# Side-chain changes at an antibody interface with acylphosphatase

The target is a bacterial acylphosphatase, a small enzyme that hydrolyses acyl phosphates. The site spans several strands, their adjoining loops and a short stretch of helix, and the binder is an antibody Fv.

Target sequence: MRCFVAGKVQGVWYRASAKKEAVRLGISGWARNLKDGRVEIFACGDVDKLDLFYAWIKKGPHLARVQEHSREDLPWQDYQGFDSF

Starting Fv: VH: QVQLVESGGGVVRPGRSLRLSCAASGFTSIKGSINWVRQAPGKGLEWVAYIFVGINEIYYRDSVKGRFTISRDDSKNTLYLQMNSLRTEDTAVYYCARESELDGSPPESEYDEEVWGLGTTVTVSS VL: DIVMTQSPLSLSVTPGEPASISCRSSQSLLNIQGKSQLDWYLQKPGHSPQLLIYLASNRYSGVPDRFSGSGSGTEYTLKISRVEAEDVGVYYCMQNEEHPYTFGQGTKLEIK

Co-folded model of the target and the binder:
């Protein structure tokens, strides 16, 4: 799963909160800031857990204001841990 | 602490090739946004190439496209810059650097640390 | 490519006095979130570049508070409130709004 979020999503602890939520759900992958102001999230895990994670992604942490979001499902890939880039 | 070490510099004639290495050490693998930056003798800094190691997202400056190629070896925790068809204009100290991922929040991870190597010297002369 | 133009290119300062370096970009460095993708670097003699300021105005970890960055859009300023001997080197602005990343020409700061 590859996701993008736009809005007030940088400078609000989004990436650290995404890591915390991913670890709780048993999801591996990463989150990074894009230069255009979006956050990109890559996530690997069980489909049910990915659906729960995407529900969180659409909201983000308390300080975030997610205005736009998207999800693209990808062929399964191995990734170890969750990196908050 | 993450430490980046460049190697593979040397003196070669125009038209030859060199492969630079950027090795990461410490507790972490080579990940995140890694740049190659060069500095010709007595000149300013010039960006050369970029990779985001999370995916195969790679960019080159126009003057090196088709001649320079980034690759990686995850088992050795190393990035490579293959430099083909070298020109005298490519003479420089070459740095590899992991750019910080800071967004104005307090630092959250090792990737909020900007890391530069010490550089490796490439001299292209006839 | 975005052209970065620094002024002055050389600066000679008495210790304890302020210094100011400007940087102008050929196009806006604002992203759609209103953040300026502009960093300031110092390269001390014989060393690799070191990050001072990111996103135009944020001090990098360990950078003294006498360094400050300001500006938005196409015009940016680095200020040193009281120059110290350790501040000698070449200062670069760099944009990372788009590839290729580009640097200013550099400003050499020297102590009188």
């Amino acid at each position: 799963m590859r996701c993008f979020v736009a809005g007030k999503v940088q400078g609000v602890w989004y990436r650290a909160s995404a890591k915390k939520e991913a670890v709780r759900l048993g999801i591996s992958g990463w989150a990074r800031n894009l230069k255009d102001g979006r956050v990109e999230i890559f996530a690997c895990g069980d489909v049910d857990k990915l659906d729960l994670f995407y529900a969180w992604i659409k909201k983000g942490p308390h300080l975030a204001r997610v205005q736009e979001h998207s999800r693209e499902d990808l062929p399964w890939q191995d990734y170890q841990g969750f990196d908050s880039f | 602490q993450v430490q980046l070490v460049e190697s593979g510099g040397g003196v070669v004639r125009p038209g030859r090739s060199l492969r630079l290495s950027c090795a990461a050490s410490g507790f972490t693998s080579i990940k995140g946004s890694i740049n190659w930056v060069r500095q010709a003798p007595g000149k300013g800094l010039e960006w050369v190439a970029y990779i985001f190691v999370g995916i195969n997202e790679i960019y080159y400056r126009d003057s090196v496209k088709g001649r320079f190629t980034i690759s990686r070896d995850d088992s050795k925790n190393t990035l490579y810059l293959q430099m083909n068809s070298l020109r005298t204009e490519d003479t420089a100290v070459y740095y590899c650097a992991r750019e910080s991922e800071l967004d104005g929040s307090p630092p959250e991870s090792e990737y909020d640390e900007e890391v530069w190597g010490l550089g490796t010297t490439v001299t292209v002369s006839s | 490519d975005i052209v970065m133009t620094q002024s002055p290119l050389s600066l000679s300062v008495t210790p304890g006095e302020p210094a100011s370096i400007s940087c102008r970009s050929s196009q806006s460095l604002l992203n759609i979130q209103g953040k300026s993708q502009l960093d300031w670097y110092l390269q001390k003699p014989g060393h690799s570049p070191q990050l001072l300021i990111y996103l135009a105005s944020n001090r990098y970890s360990g950078v003294p508070d006498r360094f400050s960055g300001s500006g938005s859009g196409t015009e940016y300023t680095l200020k040193i409130s009281r120059v110290e001997a350790e501040d000698v080197g070449v200062y670069y602005c760099m944009q990372n709004e788009e590839h290729p990343y580009t640097f200013g020409q550099g400003t050499k700061l020297e102590i009188k």

Numbering runs sequentially along each chain and follows no antibody scheme. All structures and binding outcomes here are computed, with no measurements behind them.

At the start, heavy-chain CDR-H2 lies against target W30, R32 and F85, while CDR-H3 reaches across to the target segment from Q10 to A16. The light chain meets the loop carrying target K35 and D36. Each candidate is built on the best design so far, the incumbent, and compared with it.

## Heavy-chain G54P

Predicted binding with heavy-chain G54P improves. The glycine in CDR-H2 only grazes target W30, whereas proline rests against target W30, Y79 and F85. Its ring probably gives this aromatic patch a nonpolar partner, and it may also steady the loop. This candidate becomes the incumbent.

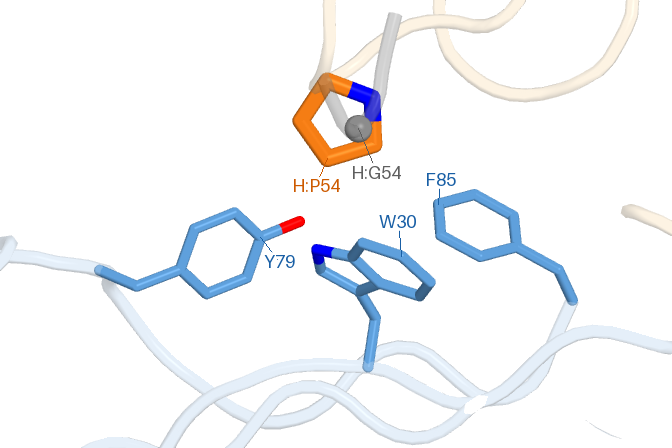
Heavy-chain G54P beside target W30, Y79 and F85, with the old side chain gray, the new one orange and target residues blue. Each close-up shows one of several predicted models, with close polar atoms joined by dashes; the discussion ignores those that don't recur across predictions.

## Heavy-chain S109N

With heavy-chain S109N, the modelled complex seems about as tightly bound. Either side chain hydrogen-bonds to the backbone of target S84, so both small polar residues appear to serve at this CDR-H3 position. Nearby contacts with target G11 and A16 drop away at no evident cost. The incumbent stays.

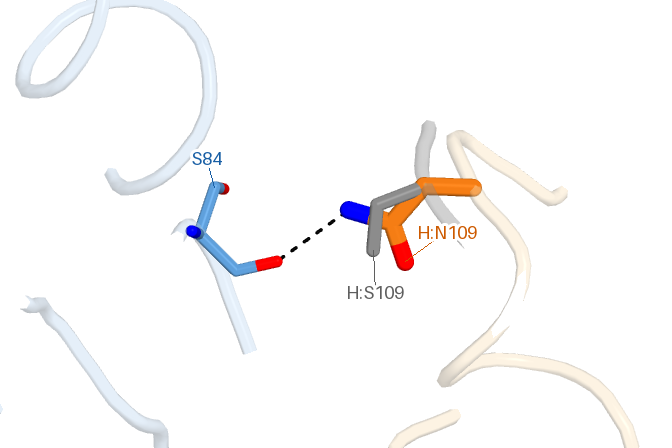
Heavy-chain S109N beside target S84.

## Heavy-chain D103N

Taken on its own, heavy-chain D103N is predicted to disfavor binding. The aspartate in CDR-H3 lies against target Q10 and G11, hydrogen-bonds to the G11 backbone and N33, and forms a salt bridge with R15. Asparagine keeps only glancing contacts, and some light-chain contacts go too.

The two side chains are nearly the same size, which points to chemistry: this loop probably prefers a charged carboxylate, accepting hydrogen bonds through both oxygens, to an amide. Aspartate is retained.

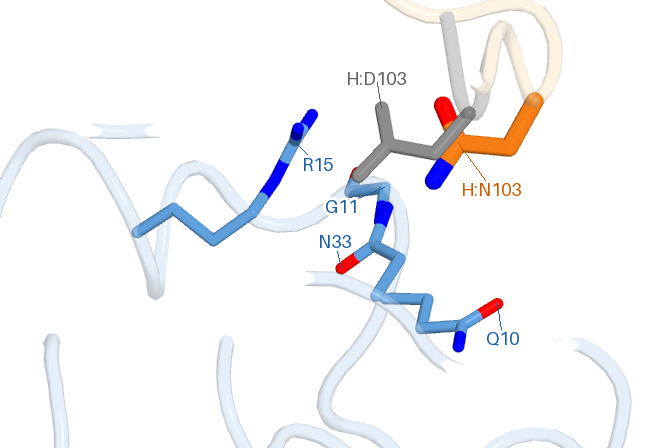
Heavy-chain D103N among target Q10, G11, R15 and N33.

## Light-chain E97L

Computed binding with light-chain E97L holds. Glutamate and leucine alike merely brush target K35, suggesting that this CDR-L3 position is too peripheral for its charge to matter much. The incumbent is unchanged.

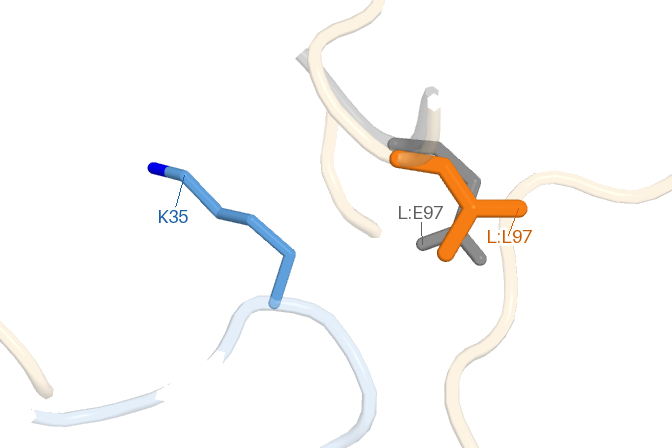
Light-chain E97L near target K35.

## Heavy-chain D103F

With heavy-chain D103F, the predicted complex seems more loosely bound. Phenylalanine leans on target N33 and K35 but gives up the aspartate's hydrogen bonds to target G11 and N33 and its salt bridge with R15. As with asparagine, the carboxylate is gone, and added nonpolar surface apparently cannot replace it. The change is dropped.

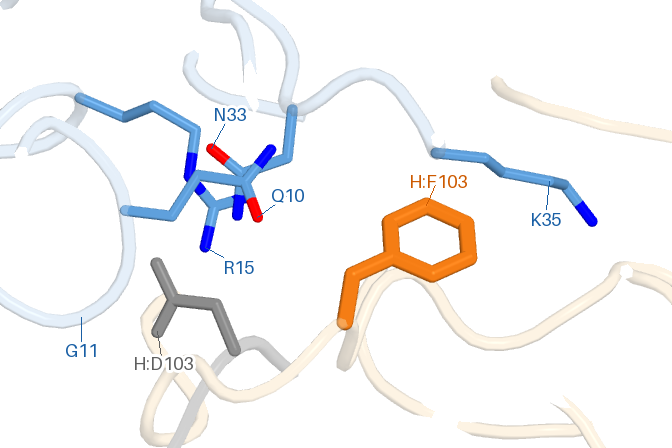
Heavy-chain D103F with target Q10, G11, R15, N33 and K35.

## Heavy-chain Y50R

By itself, heavy-chain Y50R appears binding-neutral in the prediction. The tyrosine in CDR-H2 hardly reaches target R32, so there is little to lose. Arginine puts a positive charge near target K35, which might be expected to repel, but no clear penalty emerges. Tyrosine stays.

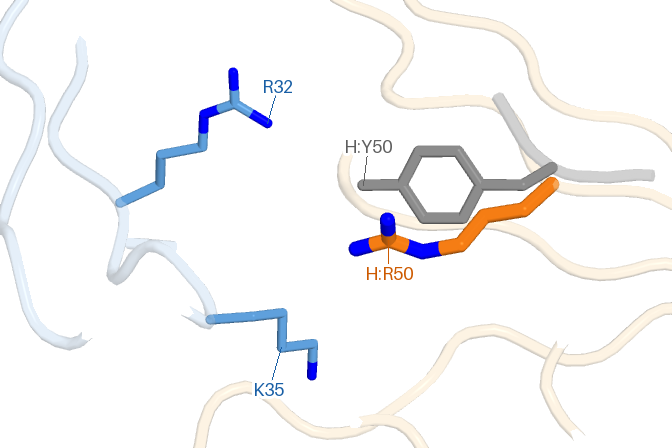
Heavy-chain Y50R near target R32 and K35.

## Heavy-chain P106A

Predicted binding with heavy-chain P106A holds. Alanine keeps the proline's contact with target W13, although neighboring heavy-chain S105 loses its hydrogen bond to the target G11 backbone. A methyl group seems sufficient against this indole. The incumbent keeps its proline.

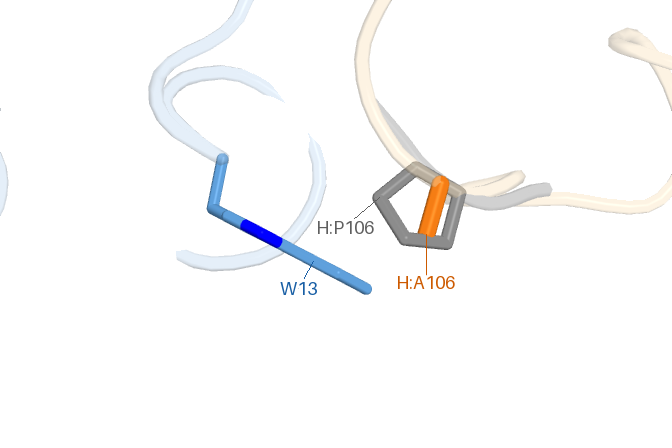
Heavy-chain P106A beside target W13.

## Heavy-chain S105T

With heavy-chain S105T, the computed complex seems about as tightly bound. Serine hydrogen-bonds to the backbone of target G11 and V12. Threonine loses those bonds, stays against G11 and adds contact with target W13, plausibly an even trade of polar contact for packing. The incumbent stands.

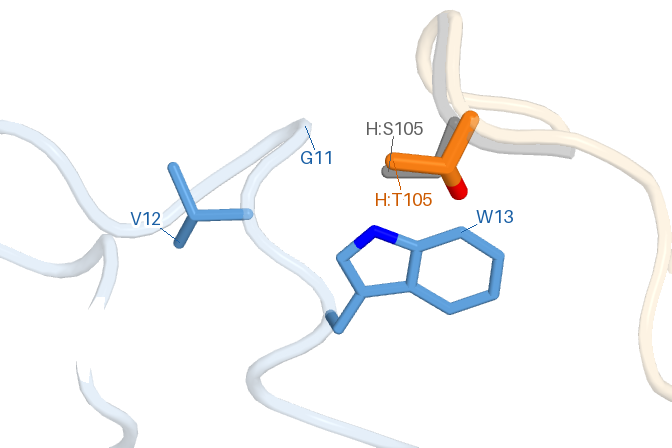
Heavy-chain S105T with target G11, V12 and W13.

## Heavy-chain E108N

Taken alone, heavy-chain E108N is predicted to be binding-neutral. Asparagine still lies against target W13 and A16 but lacks the glutamate's hydrogen bond to the A16 backbone. Neither that bond nor the charge looks essential in this setting. The change is not carried forward.

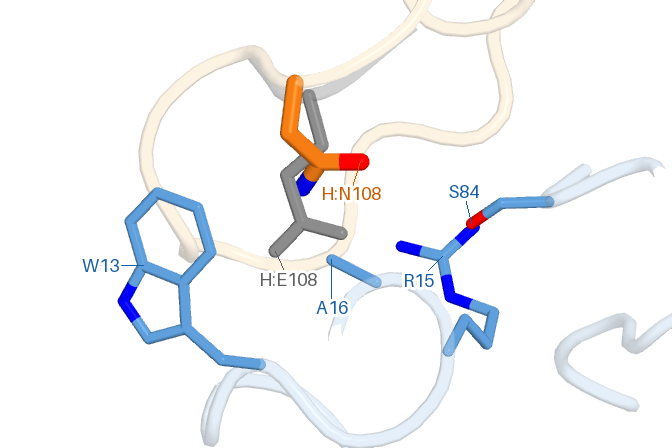
Heavy-chain E108N with target W13, R15, A16 and S84.

## Heavy-chain E101Q

Modelled binding with heavy-chain E101Q improves. Both residues contact target F85, but the backbone hydrogen bond from this position switches from target R15 to N33. CDR-H3 is rich in acidic residues, and removing a charge that has no salt-bridge partner may ease burial and let the loop settle. The new incumbent carries heavy-chain G54P and E101Q.

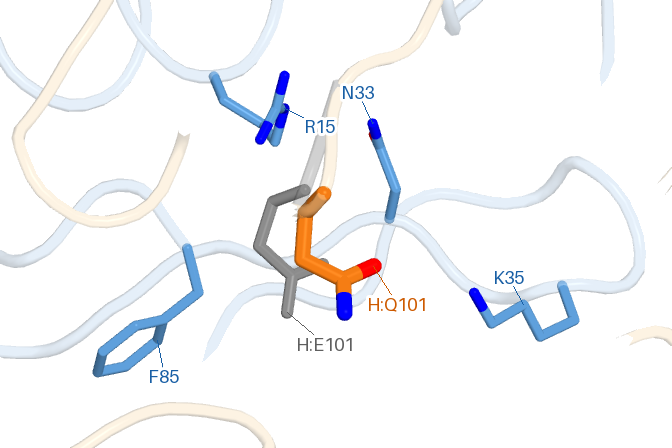
Heavy-chain E101Q among target R15, N33, K35 and F85.

## Heavy-chain G32M, E57W, P106T and E108R

With heavy-chain G32M, E57W, P106T and E108R, the complex is predicted to be far more loosely bound. In the incumbent, heavy-chain G32 skims target F85, P106 meets target W13, and E57 and E108 form salt bridges with target R32 and R15, respectively.

The candidate cannot be placed reliably on the target, so its contacts are unknown. Removing both acids, bringing arginine toward target R15 and enlarging a glycine could all hurt, but their effects cannot be separated. None of the changes is kept.

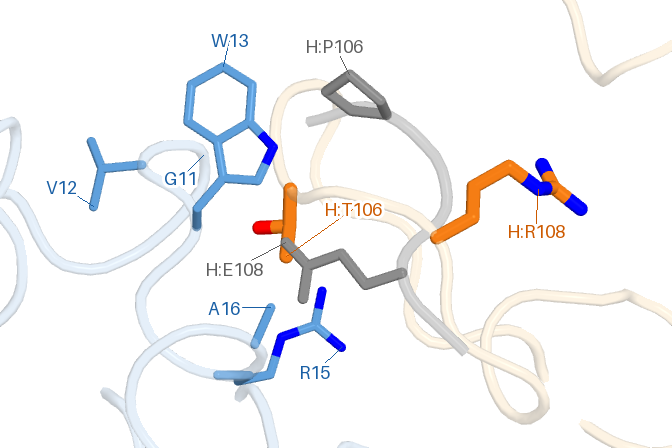
Heavy-chain E108R and P106T, laid onto the incumbent's pose, with target G11, V12, W13, R15 and A16.

## Light-chain N31V

On its own, light-chain N31V appears neutral for predicted binding. The asparagine in CDR-L1 hydrogen-bonds to the backbone of target K35 and touches D36, while valine scarcely reaches K35. Heavy-chain Q101 also loses its bond to target N33. The contacts do not explain why these losses are tolerated. Asparagine remains.

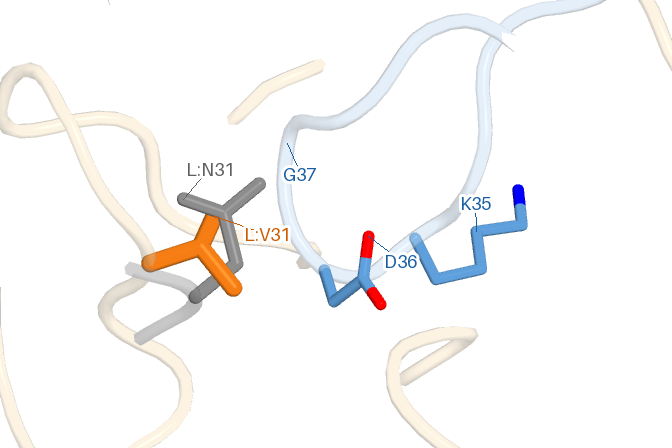
Light-chain N31V beside target K35, D36 and G37.

## Heavy-chain E57Q and Y111H, light-chain Q33T and N96D

With heavy-chain E57Q and Y111H plus light-chain Q33T and N96D, predicted binding worsens. Heavy-chain Q57 reduces the salt bridge with target R32 to a hydrogen bond, and heavy-chain H111 keeps target F85 but loses D83. Light-chain T33 no longer bonds to the target G7 backbone.

Light-chain D96 does gain a salt bridge with target K35, but the losses seem to outweigh it. No single change can be blamed, and the incumbent stays.

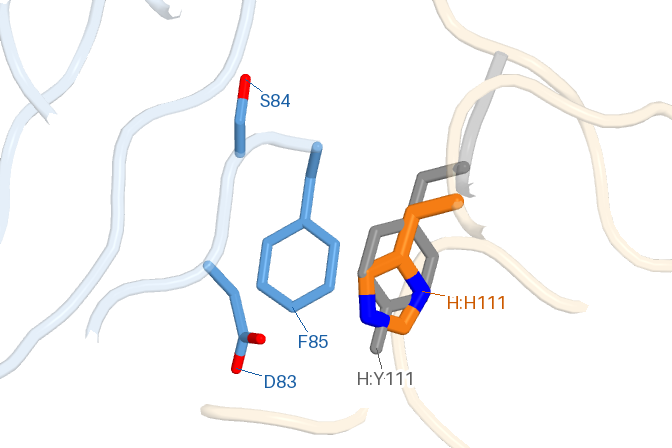
Heavy-chain Y111H with target D83, S84 and F85.

## Heavy-chain I55L, Q101N and S105T, light-chain E97L

With heavy-chain I55L, Q101N and S105T plus light-chain E97L, the modelled complex seems more tightly bound. Heavy-chain L55 contacts target W30 as isoleucine does, heavy-chain T105 again trades hydrogen bonds for target W13, and light-chain L97 remains peripheral.

Heavy-chain N101 leaves target F85, keeps its backbone bond to target N33, and adds hydrogen bonds to the N33 backbone and to K35. The backbone of heavy-chain S100 now bonds to target K35 as well, and light-chain I32 reaches target G37 and R38. Among the losses is the salt bridge between heavy-chain D103 and target R15.

The richer network around heavy-chain N101 is a plausible explanation, since heavy-chain S105T and light-chain E97L are each neutral alone in an earlier incumbent. Still, the gain belongs to the group, and all four changes go forward.

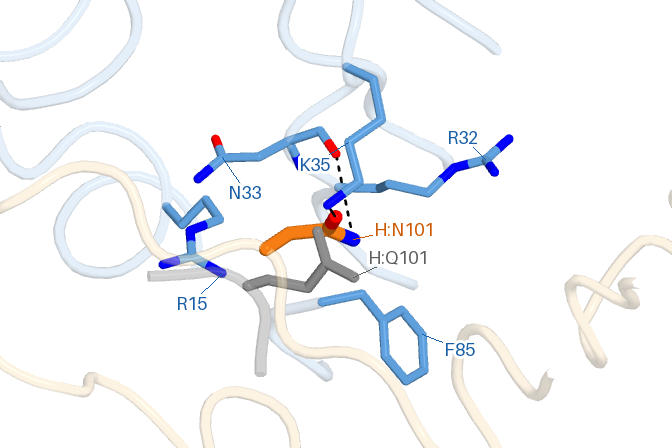
Heavy-chain Q101N among target R15, R32, N33, K35 and F85.

## Heavy-chain N101I

In isolation, heavy-chain N101I is predicted to disfavor binding. Isoleucine keeps the backbone bond to target N33 and lies against N33, L34 and K35, but its side chain cannot hydrogen-bond. The bond from heavy-chain S100 to target K35 also disappears. Although heavy-chain D103 regains its salt bridge with target R15, this position seems better served by a neutral polar group. Asparagine stays.

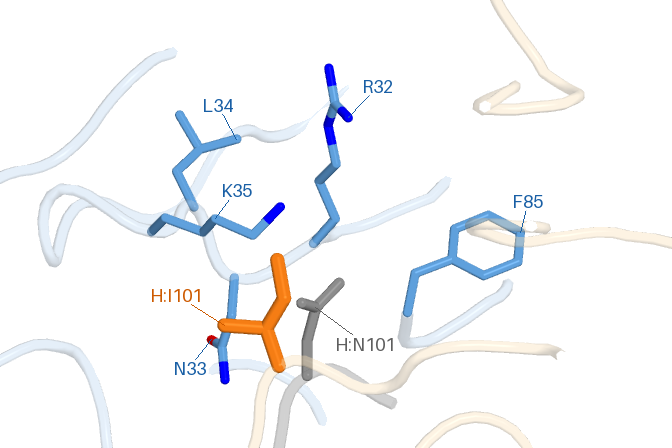
Heavy-chain N101I with target R32, N33, L34, K35 and F85.

## Heavy-chain E99D, D103N and E108Q, light-chain L97Y

With heavy-chain E99D, D103N and E108Q plus light-chain L97Y, computed binding worsens sharply. Heavy-chain D99 preserves the salt bridge with target K35, and light-chain Y97 finds no lasting contact. Heavy-chain N103 bonds to target Q10 in place of G11 and N33, while heavy-chain Q108 still touches target R15 but loses the salt bridge.

Heavy-chain D103N is unfavorable alone and probably contributes. Neutralizing a second acid near target R15 may compound the damage, though this candidate cannot establish that. The set is discarded.

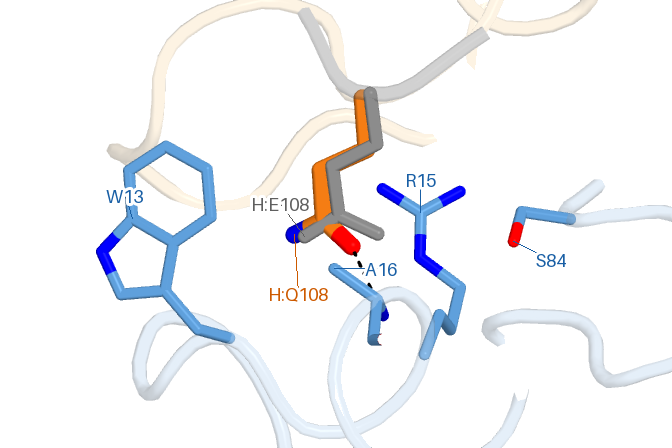
Heavy-chain E108Q with target W13, R15, A16 and S84.

## Heavy-chain G32I

With heavy-chain G32I, the predicted complex seems far more loosely bound. Isoleucine in CDR-H1 makes fuller contact with target F85 than glycine does, yet heavy-chain E108 loses its packing and salt bridge with target R15 and its bond to the A16 backbone. The return of the heavy-chain D103 salt bridge does not compensate. A bulky residue here may displace CDR-H3, although the contacts hardly account for so large a drop. Glycine is kept.

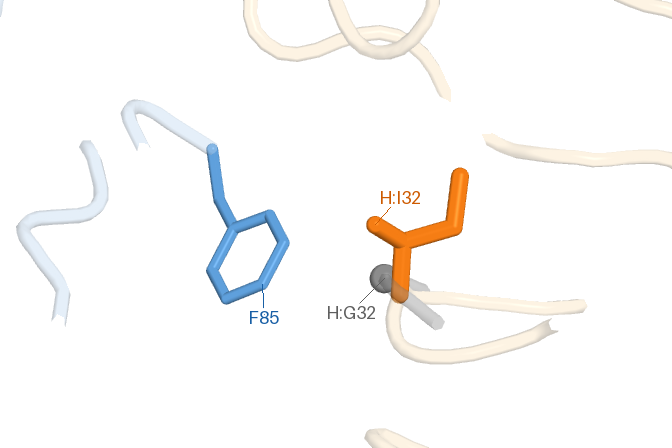
Heavy-chain G32I beside target F85.

## The final design and what the target wants

The best design carries heavy-chain G54P, I55L, E101N (by way of glutamine) and S105T, with light-chain E97L. It is predicted to bind far better than the start, and its interface is modelled with confidence.

Final Fv: VH: QVQLVESGGGVVRPGRSLRLSCAASGFTSIKGSINWVRQAPGKGLEWVAYIFVPLNEIYYRDSVKGRFTISRDDSKNTLYLQMNSLRTEDTAVYYCARESNLDGTPPESEYDEEVWGLGTTVTVSS VL: DIVMTQSPLSLSVTPGEPASISCRSSQSLLNIQGKSQLDWYLQKPGHSPQLLIYLASNRYSGVPDRFSGSGSGTEYTLKISRVEAEDVGVYYCMQNLEHPYTFGQGTKLEIK

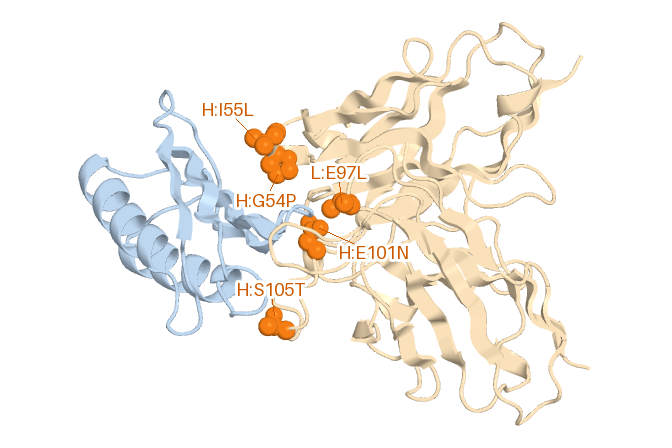
The whole final complex, with the target pale blue, the binder pale orange and side chains that differ from the start as orange spheres.

Against target W30 and F85, the predictions favor nonpolar packing, supplied by heavy-chain F52, P54 and L55, with proline at 54 an individually supported gain. Around this patch, heavy-chain K31 and E57 pair with target D83 and R32, and heavy-chain Y111 covers target D83 and F85, though none of the three is tested alone.

At target Q10, G11 and N33, the predictions favor aspartate at heavy-chain 103, probably for its hydrogen bonds, since the best design lacks its salt bridge. Target R15 pairs there with heavy-chain E108 and D112. Beside target N33 and K35, the preference is for a neutral amide at heavy-chain 101, with heavy-chain E99 supplying the countercharge to the lysine.

The single changes tried at heavy-chain 50, 105, 106, 108 and 109 and light-chain 31 and 97 leave predicted binding about level. The changes to avoid, on these predictions, are replacing the carboxylate at heavy-chain 103, putting a hydrophobe such as isoleucine at heavy-chain 101, and adding bulk at heavy-chain G32, even when the new side chain gains contact with the target.